Designing a minibinder for a Xenorhabdus lipocalin-like protein

How does a small protein hold on to a surface made mostly of loops, where oily side chains sit among charged ones? The oily groups favor burial, while charges and backbone polar groups need partners if they are to give up water. That was the problem posed by this site on a lipocalin-like domain-containing protein from Xenorhabdus.

Here is the target: MADWDLKHMHMTFINNTDFSFTLGNFGINMKEGTVDPYPPDSIGSHETVTINARSTSLVMGLEGTITYYAQGNNGRMDIYIDMPIFGGNTFTVTFYELSDLTYTAENTTGKLKSNPIVTIKHK

And here is the 63-residue starting binder: DDDDNIVVVNVRAKKKDGTYEDKEFVFSKAILLFTRDQVRQMFEAAGKQSDDVIEQILDKLFN

Here is the predicted structure of the unmutated complex.
Amino acid sequence: MADWDLKHMHMTFINNTDFSFTLGNFGINMKEGTVDPYPPDSIGSHETVTINARSTSLVMGLEGTITYYAQGNNGRMDIYIDMPIFGGNTFTVTFYELSDLTYTAENTTGKLKSNPIVTIKHK
Amino acid sequence: DDDDNIVVVNVRAKKKDGTYEDKEFVFSKAILLFTRDQVRQMFEAAGKQSDDVIEQILDKLFN
């Protein structure tokens, strides 16, 4: 089965904050699909990185959570993705103990290919 | 772009309360390169859809 046949989400994260983030020890929690290649171990302050996920079957979607922790405090962000075979896509970033942060996300739609552009920023 | 490479399947699924809902499934056209039995095996391996929904999908894809 050719890789192009599967659902793909190619995410670009623009960290417009003073925080650096580190991938959690068990930070990749996929219900369906996989993150491949392995995501960046860190997202530095004012760094841009990519995270790529894909489905593993023509009859399955892509769904899961990727968790990064802020360096220097107990804050974290949970990146939730859902690219289902039924219904529309969901893309959310949830911040815990990082009340000054918010995000924007563009290009989150797509039935086979989705290319979210995500900006993490101070409120 | 995606619209040129997808196949859309609409099925009517019976809910636990006896009512029906319409579901619109979206697959890659690549699914049509496989046989009905191969695709059934994919659905059975995934374990996400009832036999009724699977058979409706297969009927729409391969009829």

Every structure and outcome here came from a computational prediction, and none was measured at the bench. Each variant was made from the running best and compared with it.

1. We began with I31F, in the binder's first helix, where Ile31 only grazed the target's Leu58 and Val59. For this variant, predicted binding was far weaker than the starting design's. No reliable pose emerged, so we can only guess that the rigid ring did not fit.

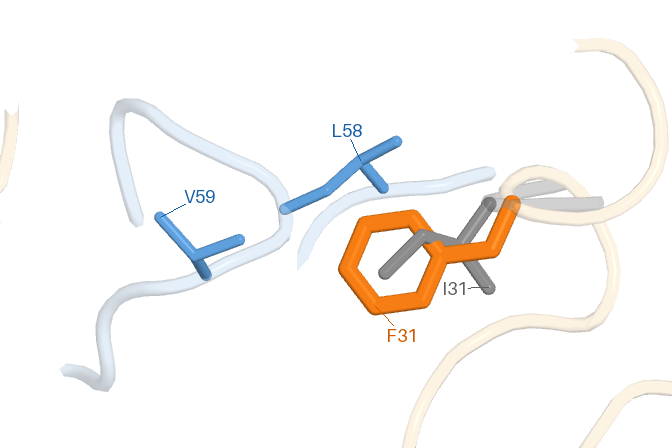
I31F near the target's Leu58 and Val59, with the old side chain gray, the new one orange and target residues blue. These views use one predicted model apiece and draw its polar contacts as dashes; the text goes by what most predictions agree on, which may be fewer bonds.

2. K23E and E24R came together in the second strand. Lys23 rested on the target's Phe86, while Glu24 skimmed target residues Ile85 to Gly87. Computationally, this binder bound unfavorably compared with the running best. Glu23 still met Phe86, and Arg24 added only a faint contact with the target's Lys111. Losing a positive charge beside an aromatic ring may have hurt, but either change could have been responsible.

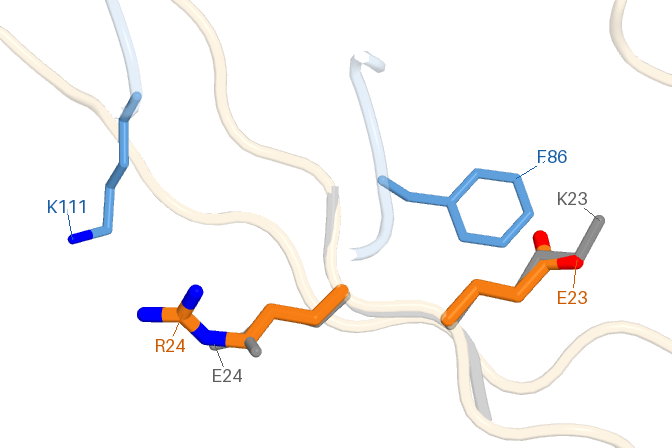
K23E and E24R with the target's Phe86 and Lys111.

3. Next were D2E, in the N-terminal loop, and A30Y, in the first helix. Asp2 lay against the target's Lys111 and Leu112 and hydrogen-bonded to their backbone and that of Lys113, while Ala30 touched the target's Asp5. The pair yielded a binder predicted to grip more firmly, and it became the running best. Glu2 kept the bonds to Lys111 and Leu112 and reached the target's Gly110, and Tyr30 settled against the target's Trp4. The longer acid, the aromatic pairing or both may have helped.

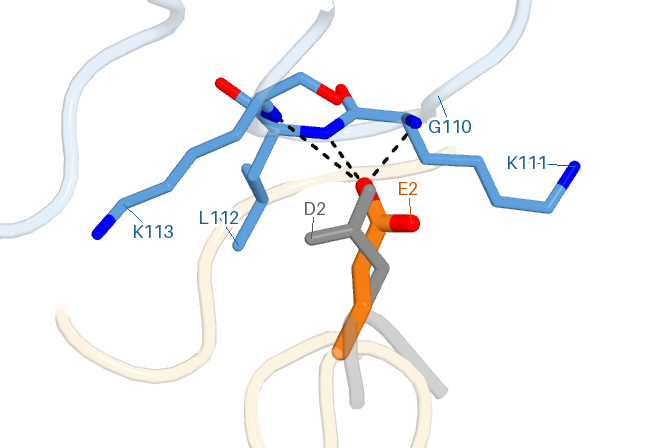
D2E with the target's Gly110 to Lys113.

4. E2Y then replaced that new glutamate, which held the target's loop from Gly110 to Leu112. The predicted verdict was impairment. Tyr2 found no lasting contact, suggesting that a bulky ring could not stand in for a carboxylate, a good acceptor of backbone hydrogen bonds.

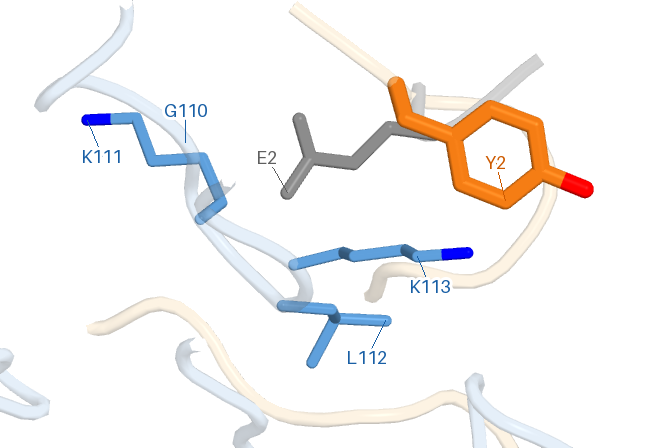
E2Y with the target's Gly110 to Lys113.

5. E2P replaced the same loop-binding glutamate, alongside V26L in the second strand, where Val26 paired backbone to backbone with the target's Ile85 and touched its Lys111. Expected binding was much weaker than the running best's. Leu26 preserved both interactions, but Pro2 made no steady contact, although the binder's Asp3 now leaned on Lys111. The lost hydrogen bonds were the likelier cause, though leucine may have contributed.

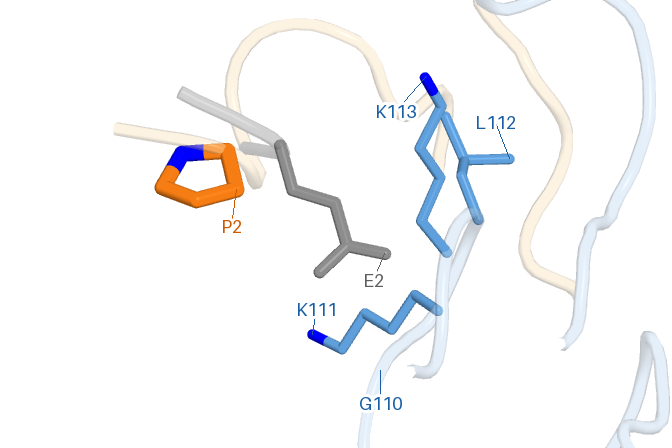
E2P with the target's Gly110 to Lys113.

6. F25V altered the second strand, where Phe25 covered the target's Ile85 and Phe86, and A46P altered the second helix, where Ala46 met the target's Met60. In the computation, this binder compared very unfavorably with the running best. Both positions kept their partners, and the binder's Gln49 gained contact with Phe86, so the contacts alone did not explain it. Valine may have buried less surface, or proline may have strained the helix.

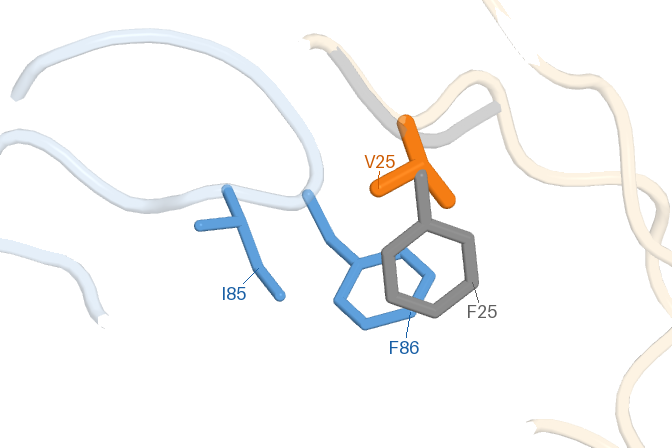
F25V with the target's Ile85 and Phe86.

7. F27Y and F43R changed two rings that met the target's Val59: Phe27 in the second strand, which also touched the target's Ile85, and Phe43 in the second helix. The modelled grip was far looser than the running best's, and the binder could not be placed with confidence. A charge or a hydroxyl was plausibly costly in so oily a patch.

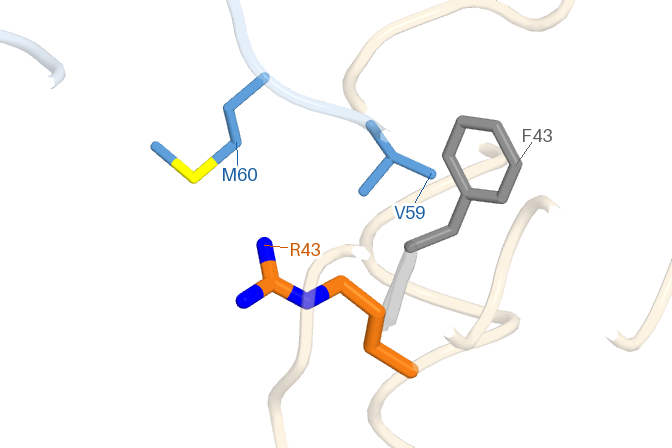
F43R laid onto the earlier design's pose, with the target's Val59 and Met60.

8. E2V removed the glutamate bonded to the target's Lys111 and Leu112, while K48L removed a loop lysine that formed a salt bridge with the target's Glu32. The computed verdict was severe impairment. Val2 had no stable partner, and Leu48 lay against the target's Met60 instead. Giving up two polar anchors probably outweighed that hydrophobic contact.

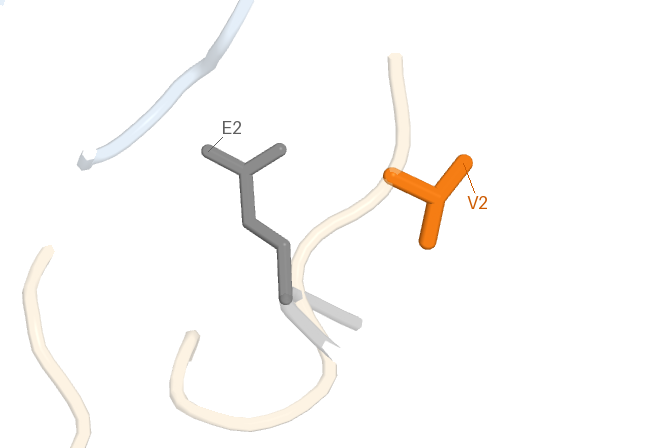
E2V, with the old binder laid onto the new pose and no target residue close enough to draw.

9. I6S came in the first strand, where Ile6 nestled against the target's Lys111 and Leu112. For this variant, binding was predicted to be weaker than the running best's. Ser6 retained only Leu112. Lysine has a long hydrocarbon stem, which a small polar side chain presumably covered poorly.

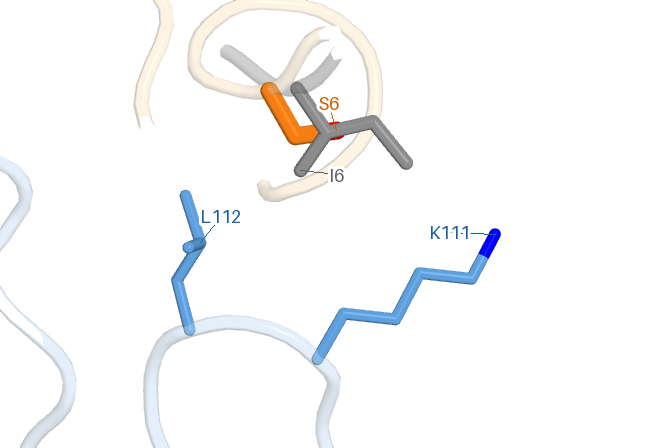
I6S with the target's Lys111 and Leu112.

10. D22R changed a second-strand residue that merely brushed the target's Phe86, and L33I a first-helix residue with no persistent target contact. Computationally, this binder bound less favorably than the running best. Arg22 still only brushed Phe86 and Ile33 gained no partner, so the contacts offered no explanation.

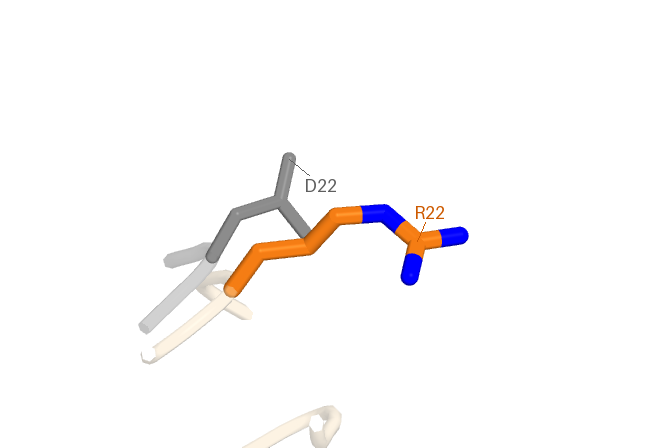
D22R, with no target residue close enough to draw.

11. K23R returned to the second-strand lysine resting on the target's Phe86. It yielded a binder predicted to hold the target more firmly, and it joined D2E and A30Y in the running best. Arg23 lay against the same ring. Its flat, positive guanidinium group may have stacked better there, which would also fit the earlier setback involving glutamate.

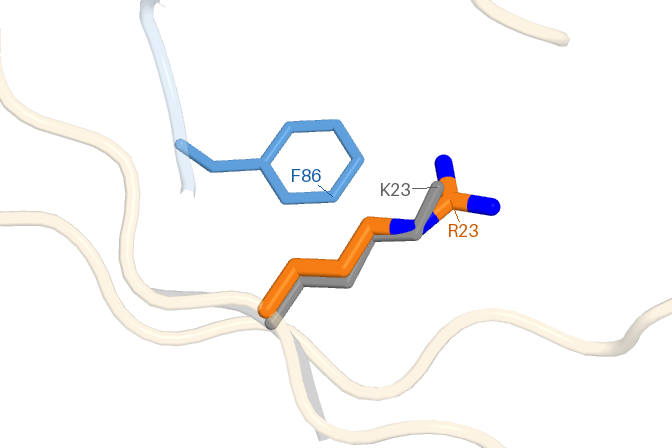
K23R with the target's Phe86.

12. I31K and F43E put a charge in each of the first two helices. Ile31 had lightly touched the target's Leu58 and Val59, and Phe43 had pressed on that same valine. The predicted verdict was a large impairment, with no dependable pose. Both positions probably needed nonpolar side chains, whether for the interface or for the binder's own fold.

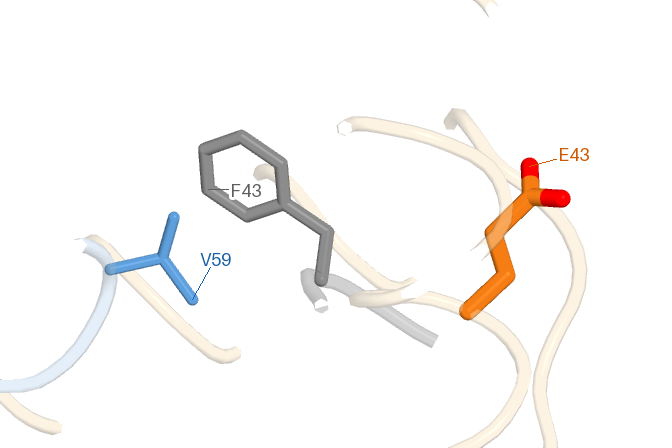
F43E laid onto the earlier design's pose, with the target's Val59.

13. E2Y appeared again, now with E21R in the second strand. In the running best, Glu2 bonded to the target's backbone from Lys111 to Lys113, and Glu21 grazed the target's Phe86. Expected binding was far weaker. Neither new residue held a steady contact, although the binder's Asp3 moved against Lys111 and bonded to its backbone. That substitute apparently fell short, and Arg21 may have added to the cost.

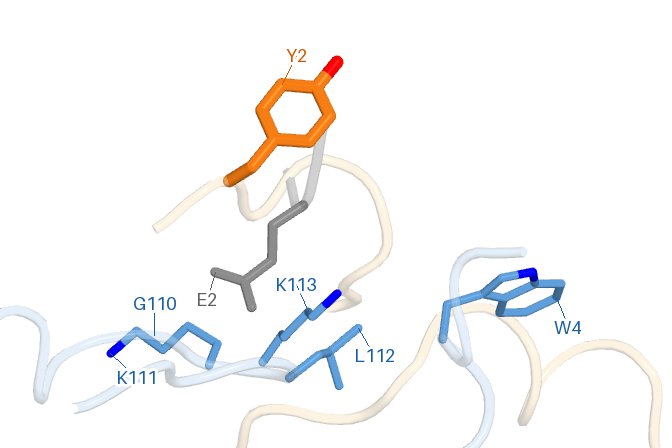
E2Y with the target's Trp4 and Gly110 to Lys113.

14. R23P replaced the arginine lying on the target's Phe86. As modelled, this binder bound much less favorably than the running best, and no trustworthy pose was found. Proline lacks both the charge and a backbone amide hydrogen, so it may have disrupted the second strand as well as the contact.

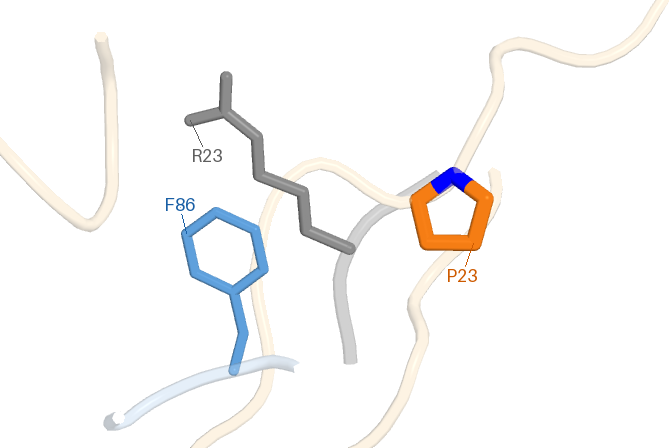
R23P laid onto the earlier design's pose, with the target's Phe86.

15. F27I and Y30E removed two binder rings: Phe27, by now resting on the target's Val59, and Tyr30, on the target's Trp4 and Asp5. The predicted grip was less firm than the running best's. Ile27 shifted to the target's Ile85, Glu30 kept both partners and bonded to the backbone of Asp5, and the binder's Ile31 met the target's Leu58. However, the binder's Asn5 and Ser28 let go of Trp4, and Ser28 also left the target's Leu112. Those losses may have outweighed the gains, though neither change was tested alone.

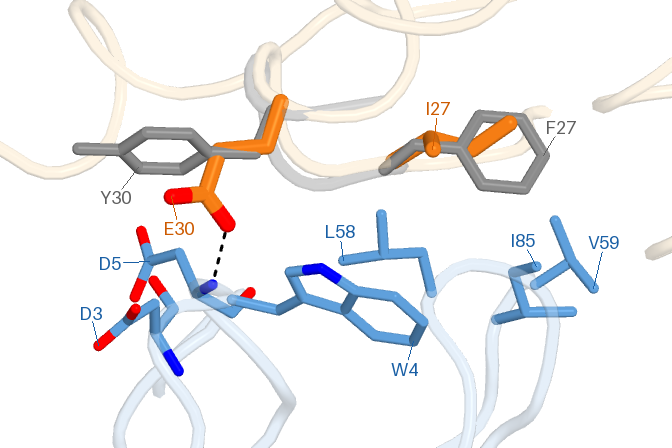
F27I and Y30E with target residues including Trp4, Asp5, Leu58, Val59 and Ile85.

16. K48Y exchanged the loop lysine paired with the target's Glu32. The computed verdict was impairment. Tyr48 hydrogen-bonded to Glu32, but the salt bridge was gone, and the binder's Tyr30 lost the target's Trp4. A neutral hydrogen bond seemed a poor replacement for a complementary charge.

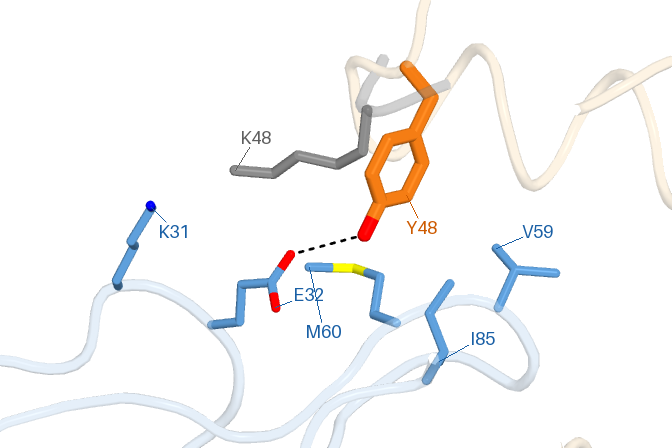
K48Y with the target's Lys31, Glu32, Val59, Met60 and Ile85.

17. I6V shortened the first-strand isoleucine that sat against the target's Lys111 and Leu112. Expected binding was on par with that of the running best, which kept its isoleucine. Val6 held both partners, and the binder's Asp3 gained a salt bridge with Lys111. Unlike serine, valine apparently offered enough nonpolar surface.

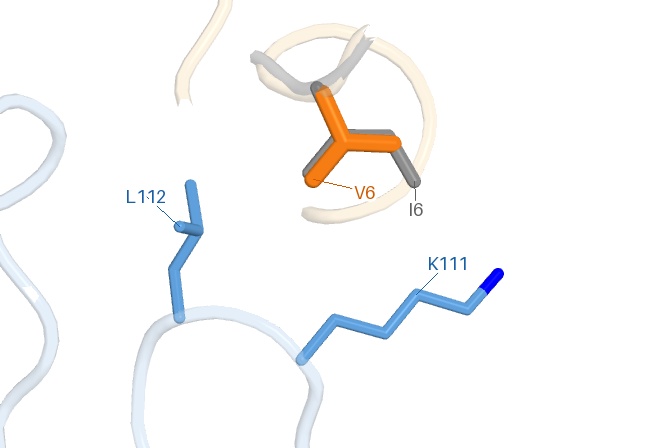
I6V with the target's Lys111 and Leu112.

The best design overall carried D2E, K23R and A30Y. It was predicted to bind better than the start, with a confidently modelled interface.

Here is its sequence: DEDDNIVVVNVRAKKKDGTYEDREFVFSKYILLFTRDQVRQMFEAAGKQSDDVIEQILDKLFN

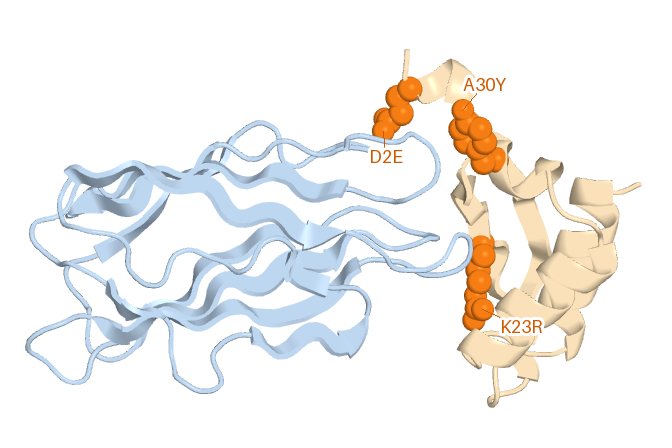
The final complex, with the target pale blue, the binder pale orange and the side chains changed by D2E, K23R and A30Y as orange spheres.

So what did this target want from a binder? The predictions favored an acid at binder position 2 for the target's backbone from Lys111 to Lys113, supported by isoleucine or valine at position 6. Glutamate at 2 did best together with tyrosine at 30, beside the target's Trp4, although their contributions were never separated. They also favored arginine at 23 against the target's Phe86 and lysine at 48 opposite the target's Glu32.

Between those anchors, the favored binder paired its Val26 backbone with the target's Ile85 and used Phe25, Phe27, Phe34, Met42, Phe43 and Ala46 to cover the target's Leu58, Val59, Met60, Ile85 and Phe86. Those binder residues were changed only in pairs or not at all, so their individual worth remained uncertain. The predictions argued against charges in that oily patch, smaller replacements for its rings, phenylalanine at position 31, prolines in the second strand or second helix, and neutral substitutes for the charged anchors.